The target is a PH domain-containing protein: MAELTKEERKWLNDVQKVLNRCPSKRLGFATAGDRDITVYDSSFSDLIFIVLERERGDYIPTATKLGAVLGVIYFPSPVESTAG

The starting antibody Fv, numbered sequentially along each chain: VH: QVQLVESGGGVVRPGRSLRLSCAASGFTFSSYSMNWVRQAPGKGLEWVAYIAFGNDDKYYRDSVKGRFTISRDDSKNTLYLQMNSLRTEDTAVYYCARVEYGLDREGKHIVKMDVWGLGTTVTVSS VL: DIVMTQSPLSLSVTPGEPASISCRSSQSLVSSKGKSLLDWYLQKPGHSPQLLIYLASNRASGVPDRFSGSGSGTEYTLKISRVEAEDVGVYYCMQFFKGTGTFGQGTKLEIK

Predicted complex (target, then binder):
Amino acid sequence: MAELTKEERKWLNDVQKVLNRCPSKRLGFATAGDRDITVYDSSFSDLIFIVLERERGDYIPTATKLGAVLGVIYFPSPVESTAG
Amino acid sequence: QVQLVESGGGVVRPGRSLRLSCAASGFTFSSYSMNWVRQAPGKGLEWVAYIAFGNDDKYYRDSVKGRFTISRDDSKNTLYLQMNSLRTEDTAVYYCARVEYGLDREGKHIVKMDVWGLGTTVTVSS
Amino acid sequence: DIVMTQSPLSLSVTPGEPASISCRSSQSLVSSKGKSLLDWYLQKPGHSPQLLIYLASNRASGVPDRFSGSGSGTEYTLKISRVEAEDVGVYYCMQFFKGTGTFGQGTKLEIK
């Protein structure tokens, strides 16, 4: 059975505390299965989906070309995409 | 100021080719998706082709697939339509039109095809 | 392909009276985020088309407030509260999903 070490549990708790202090609901988060978590302006979310209804494409490239990307957070390992 | 100007129309026989151009000015051309829309004499509007900004992905109405090619050159602010194997049914005025995606100052969605050219006439007759 | 059907195809209106044009689509035009992706255009005689309404109900810049759009799903309406002589022309609805555009047949508006 998989178990967390004491150090891993502390790290996860610390990360969660930092995330709980996010200063704004404007920050949206998206991933494509790599270490990158793209941070974008969530006020663009509906526009991003509207463009995806008209054009072939993916969420993050579409957000980028619309000028919605604000930054990137790098995770210590790839964030797996498990969509179905 | 914001302007689209089509050119390259003419009279040709069936089976021949024409290349249409649409010159853009007064805006950042590379940030807009573009359409070609045509209108046969006495008929309604018919969408022909679309090219996405950024990645230049292309879409065509079924009746022109394999014969027409939409393209753009962002360094020249120009949209193109290469029309091969022309048929009498392709006779029309051809318009280019830009597509704007964005947010206004109040965060309201902008999704509109607001600027059209004056059109260029293509006549395909034997 | 999504079929767009306008009604009526021709409309004769006394100046100052209202007009209403319907557009029906063969499939829903509502995006996954609840926006109706339906535009209205006017082509005045001898001119290129001009945008009137986008996203079903938003007036384009410079369009008088006597024009209004409404509807959702497969049924949409353009209303002119008081028709003026400058409103003469052909009105088109249009949809654009997944890189495929379709116009309605057009509605010719004339003054009596």

All structures and binding outcomes described here are computed, not measured.

The first mutant combines heavy-chain Asn55 to Ile, Lys58 to Leu and Tyr59 to Leu with light-chain Lys98 to Tyr. As a result, predicted affinity falls sharply, and the starting design remains the incumbent. The original heavy-chain Lys58 and Tyr59 hydrogen-bond to target Arg56, and light-chain Lys98 to the backbone of target Leu52 and Glu53. The mutant cannot be placed reliably on the target, so its contacts are unknown and no single swap takes the blame.

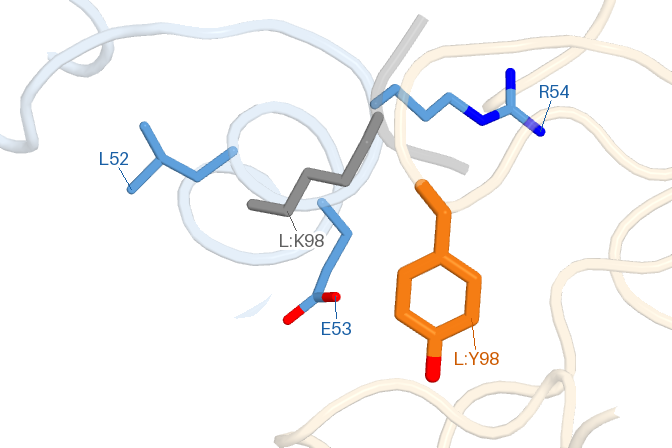
Light-chain Lys98 to Tyr, overlaid on the earlier pose near target Leu52, Glu53 and Arg54, with the old side chain gray, the new one orange and target residues blue. The close-ups each come from a single predicted structure, whose polar contacts are dashed; only those that persist from model to model count as bonds in the text.

For light-chain Lys35 to Tyr, in CDR-L1, modelled binding seems stronger than the incumbent's. Lysine rests against Ile50 on the target helix; tyrosine keeps that contact, lies against target Asp46 and hydrogen-bonds to it. A ring tipped with a hydroxyl probably suits this half-greasy, half-acidic patch. The swap is kept.

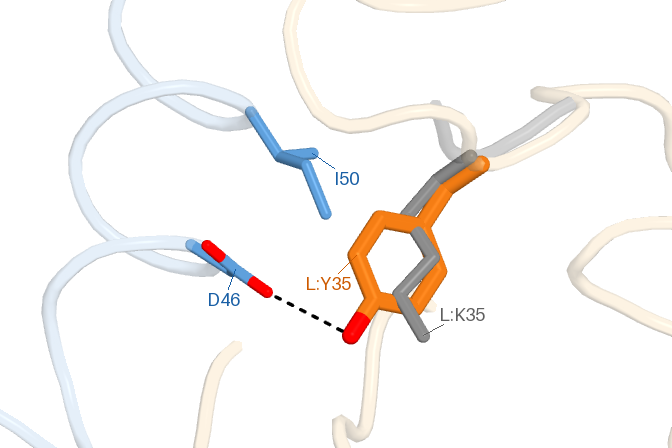
Light-chain Lys35 to Tyr, beside target Asp46 and Ile50.

Once light-chain Gly99 to Ala is made in CDR-L3, the antibody is predicted to bind more tightly. The backbone hydrogen bond to target Arg54 persists. Elsewhere, heavy-chain Tyr101 gains a hydrogen bond to target Glu55 and contact with Leu66, though some other packing is lost. Alanine may help by restricting the loop's flexibility. It is carried forward.

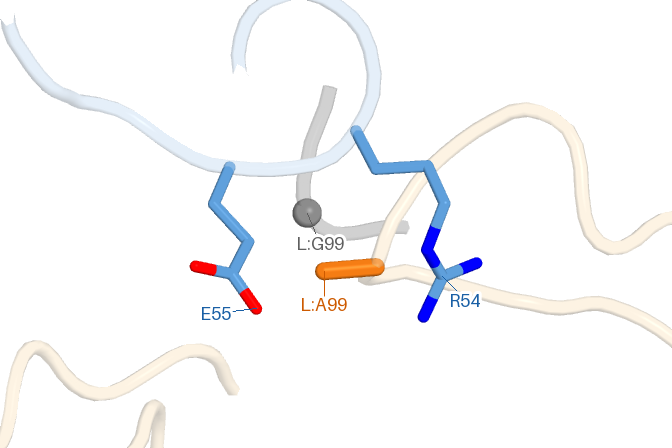
Light-chain Gly99 to Ala, with target Arg54 and Glu55.

Computed affinity following light-chain Lys33 to Arg turns out about the same. Both CDR-L1 side chains lie against target Asp46 and Phe49, and arginine adds a salt bridge to Asp46 and a hydrogen bond to Ser45. Competition from water may cancel their benefit. Lysine stays.

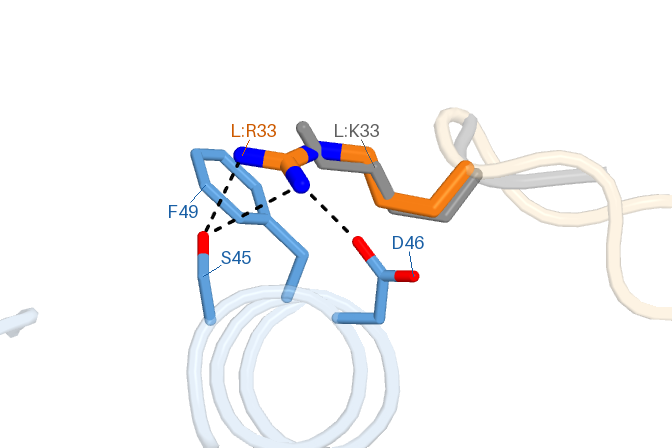
Light-chain Lys33 to Arg, near target Ser45, Asp46 and Phe49.

Next comes light-chain Phe96 to Trp, in CDR-L3. Predicted binding is greatly diminished by it. Either residue sits against target Arg54 and hydrogen-bonds to it through the backbone, so the contacts do not explain the loss. The larger ring may be hard to accommodate, and the incumbent stands.

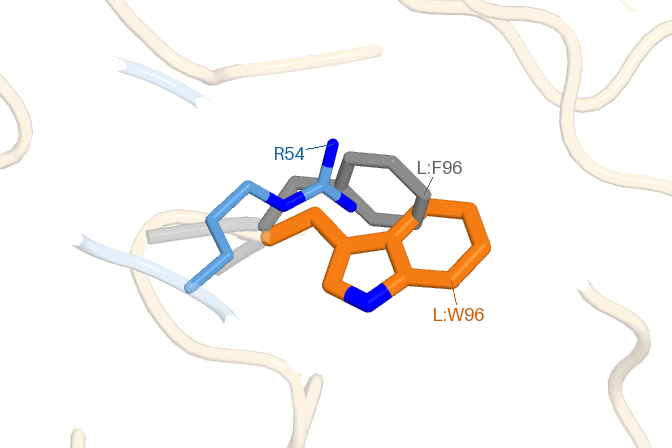
Light-chain Phe96 to Trp, beside target Arg54.

Heavy-chain Tyr59 to His and His109 to Tyr, with light-chain Phe96 to Pro and Phe97 to Tyr, are together predicted to be strongly affinity-reducing. In the incumbent, heavy-chain Tyr59 meets target Glu55 and Arg56, heavy-chain His109 meets target Asp46 and Leu47, and light-chain Phe96 meets target Arg54. The mutant yields no trustworthy complex and is dropped. Proline could distort CDR-L3, but its effect is not isolated.

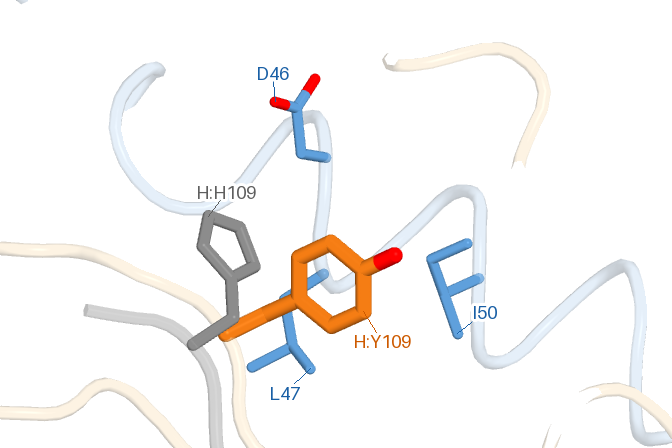
Heavy-chain His109 to Tyr, with target Asp46, Leu47 and Ile50.

With heavy-chain Leu103 to Val, predicted affinity roughly holds. This CDR-H3 residue keeps target Phe44 and trades Ser43 for Leu47, while heavy-chain Tyr101 loses its hydrogen bond to target Glu55. The hydrophobic patch apparently accepts a smaller aliphatic group, but leucine is retained.

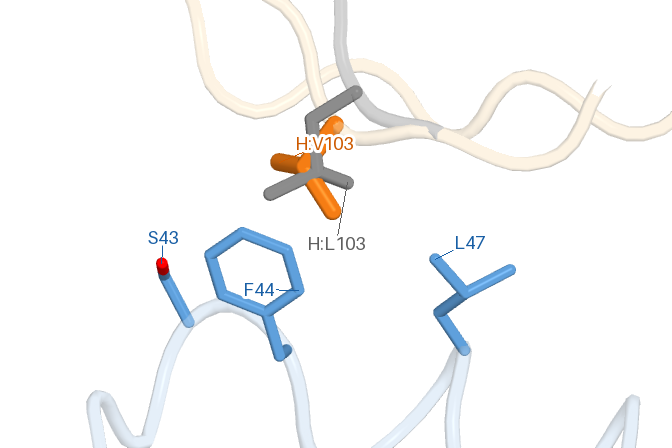
Heavy-chain Leu103 to Val, near target Ser43, Phe44 and Leu47.

For heavy-chain Tyr50 to Lys, in CDR-H2, modelled binding seems far weaker than the incumbent's. Tyrosine lies against target Glu55 and hydrogen-bonds to it. Lysine forms no salt bridge there, bonding instead to the backbone of target Arg54, which loses hydrogen bonds with heavy-chain Tyr101 and light-chain Lys98. The ring probably supports this network in a way a flexible cation cannot, and it stays.

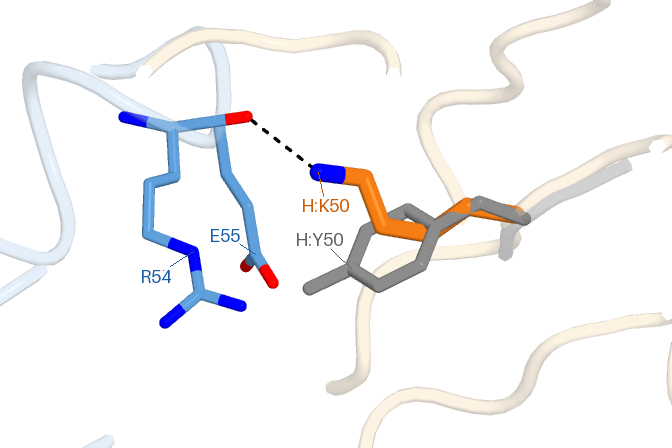
Heavy-chain Tyr50 to Lys, with target Arg54 and Glu55.

Once heavy-chain Gly102 to Ser is introduced, the antibody is expected to bind more loosely. Both residues only graze target Leu47, but neighbouring heavy-chain Tyr101 loses its hydrogen bond to target Glu55, as does light-chain Lys98 to target Arg54. Glycine, which is retained, may permit a CDR-H3 shape that serine disfavors.

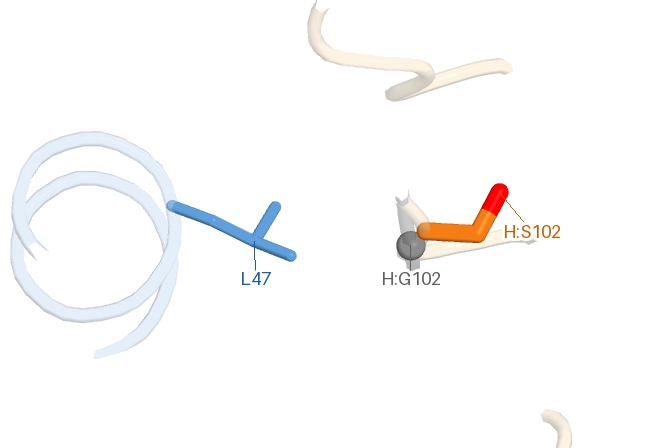
Heavy-chain Gly102 to Ser, beside target Leu47.

Following heavy-chain Lys58 to Glu and light-chain Ser32 to Val, Phe96 to Trp and Phe97 to Tyr, computed affinity turns out lower. Valine gives up serine's side-chain hydrogen bond to target Glu53 for contact with Phe49 and Glu53, and the new tyrosine also leans on Glu53. The glutamate preserves a backbone bond to target Arg56. Tryptophan is the likeliest culprit, given its larger penalty alone. None is kept.

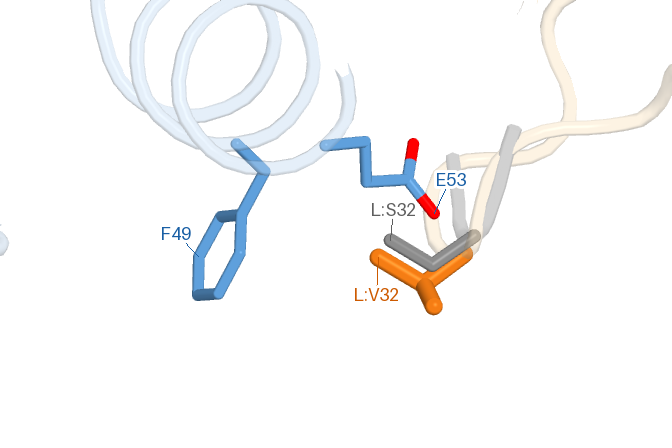
Light-chain Ser32 to Val, near target Phe49 and Glu53.

Here the swap is heavy-chain Val111 to Ile, in CDR-H3. Predicted binding is diminished by it. Isoleucine keeps target Ile50 and also reaches Leu47, so no lost contact accounts for the result. Crowding against the helix is possible, and valine remains.

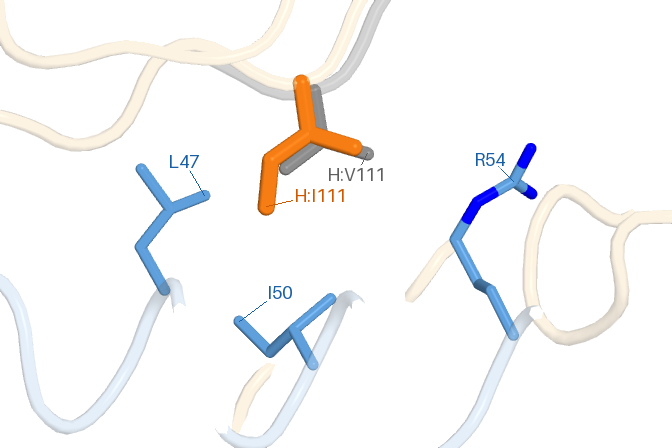
Heavy-chain Val111 to Ile, with target Leu47, Ile50 and Arg54.

Heavy-chain Asn55 to Ser is predicted to be about affinity-neutral. Asparagine merely brushes target Arg56 and Lys65, and serine only Lys65, suggesting that neither contributes much from this edge of CDR-H2. The incumbent is unchanged.

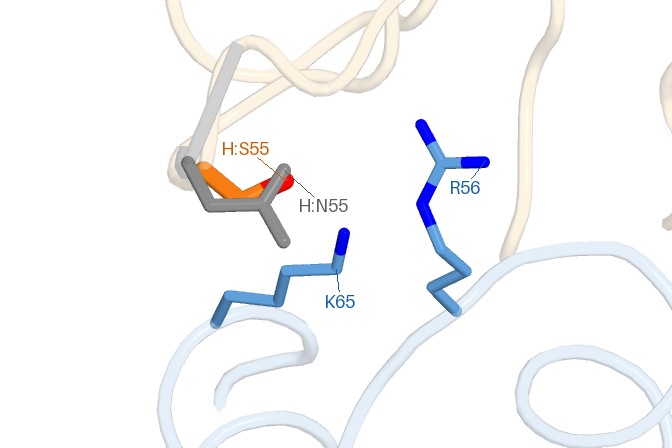
Heavy-chain Asn55 to Ser, near target Arg56 and Lys65.

As a result of heavy-chain Phe53 to Gln and Leu103 to Met, with light-chain Ser31 to Tyr and Lys33 to Val, predicted affinity drops steeply. Glutamine hydrogen-bonds to target Lys65 but lacks the ring's packing, and valine lets go of target Asp46 and Phe49. The antibody shifts, with methionine making a backbone bond to target Leu66 and tyrosine covering target Asp46, Leu47 and Ile50. These gains apparently fail to offset the disruption, and the set is discarded.

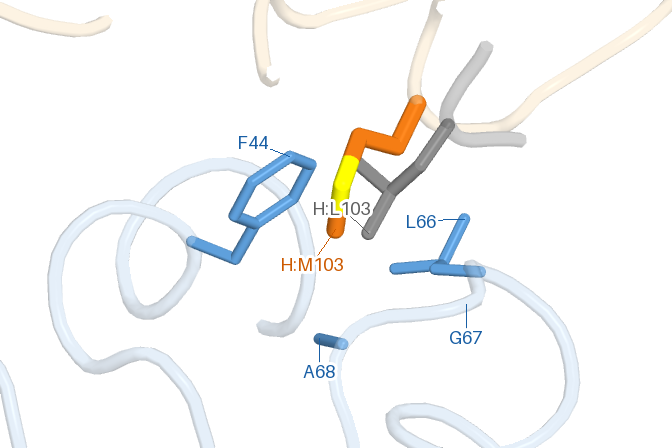
Heavy-chain Leu103 to Met, with the previous binder overlaid on the new pose, near target Phe44, Leu66, Gly67 and Ala68.

For heavy-chain Asp57 to Ser, Lys58 to Glu, Tyr59 to Asp and His109 to Asn, modelled binding seems stronger than the incumbent's. The salt bridge to target Arg56 passes from heavy-chain position 57 to 59, and the new serine bonds to the backbone of target Glu55. Heavy-chain Asp56 gains a salt bridge to target Lys65, and heavy-chain Phe53 reaches target Val51 and Leu66. The new glutamate and asparagine make little contact, and heavy-chain Tyr50 loses its hydrogen bond to target Glu55. A more acidic CDR-H2 plausibly suits the two basic target residues, though no swap can be credited alone. All four are kept.

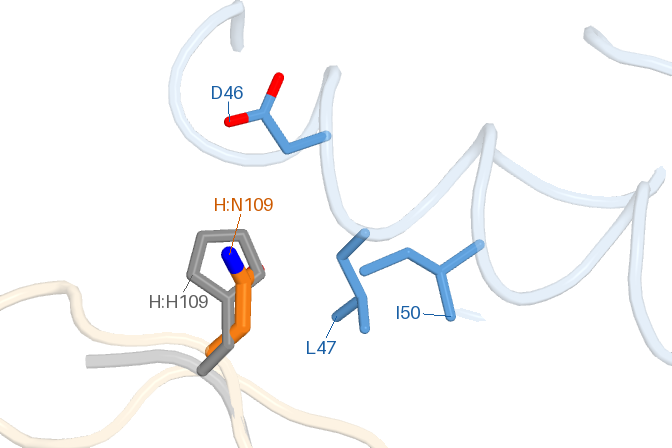
Heavy-chain His109 to Asn, with target Asp46, Leu47 and Ile50.

Once heavy-chain Leu103 to Ile and Ile110 to Tyr join light-chain Ser31 to Asn and Leu37 to Phe, the antibody is predicted to bind far more loosely. The new isoleucine loses target Ser43, the tyrosine and asparagine remain peripheral, and phenylalanine spans target Ile50 and Arg54. Heavy-chain Val111 loses target Ile50, and light-chain Tyr35 its hydrogen bond to target Asp46. Added bulk may displace these neighbours. The incumbent stands.

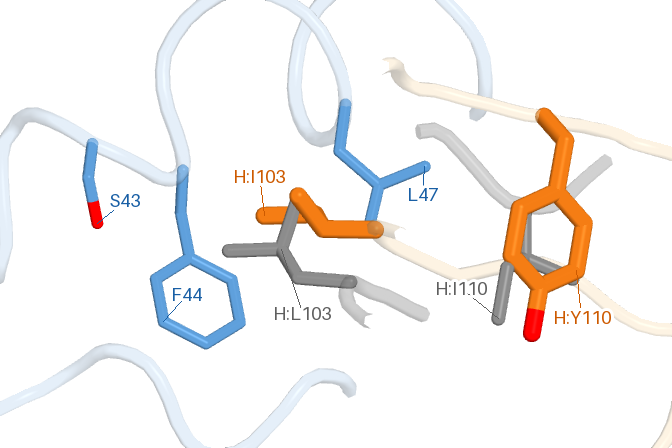
Heavy-chain Leu103 to Ile and Ile110 to Tyr, near target Ser43, Phe44 and Leu47.

The best design carries light-chain Tyr35 and Ala99 with heavy-chain Ser57, Glu58, Asp59 and Asn109, and is predicted to bind far better than the start: VH: QVQLVESGGGVVRPGRSLRLSCAASGFTFSSYSMNWVRQAPGKGLEWVAYIAFGNDSEDYRDSVKGRFTISRDDSKNTLYLQMNSLRTEDTAVYYCARVEYGLDREGKNIVKMDVWGLGTTVTVSS VL: DIVMTQSPLSLSVTPGEPASISCRSSQSLVSSKGYSLLDWYLQKPGHSPQLLIYLASNRASGVPDRFSGSGSGTEYTLKISRVEAEDVGVYYCMQFFKATGTFGQGTKLEIK

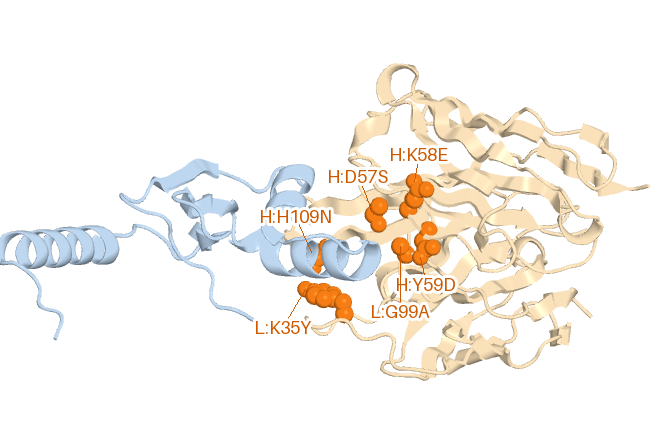
The final complex, with the target pale blue, the binder pale orange and side chains that differ from the start as orange spheres.

Along the target helix from Ser43 to Glu55, the predictions favor aliphatic side chains at heavy-chain 103 and 111 and light-chain 37, and tyrosines that both pack and hydrogen-bond at heavy-chain 101 and light-chain 35. Around target Glu53 to Glu55, they favor light-chain Ser32, Phe96 and Ala99 with heavy-chain Ser33 and Tyr50. Facing target Lys65 and Arg56, the preferred combination has a ring at heavy-chain 53 and aspartates at 56 and 59. They disfavor lysine at heavy-chain 50 and extra bulk at light-chain 96 or heavy-chain 102 and 111, even where it adds a contact.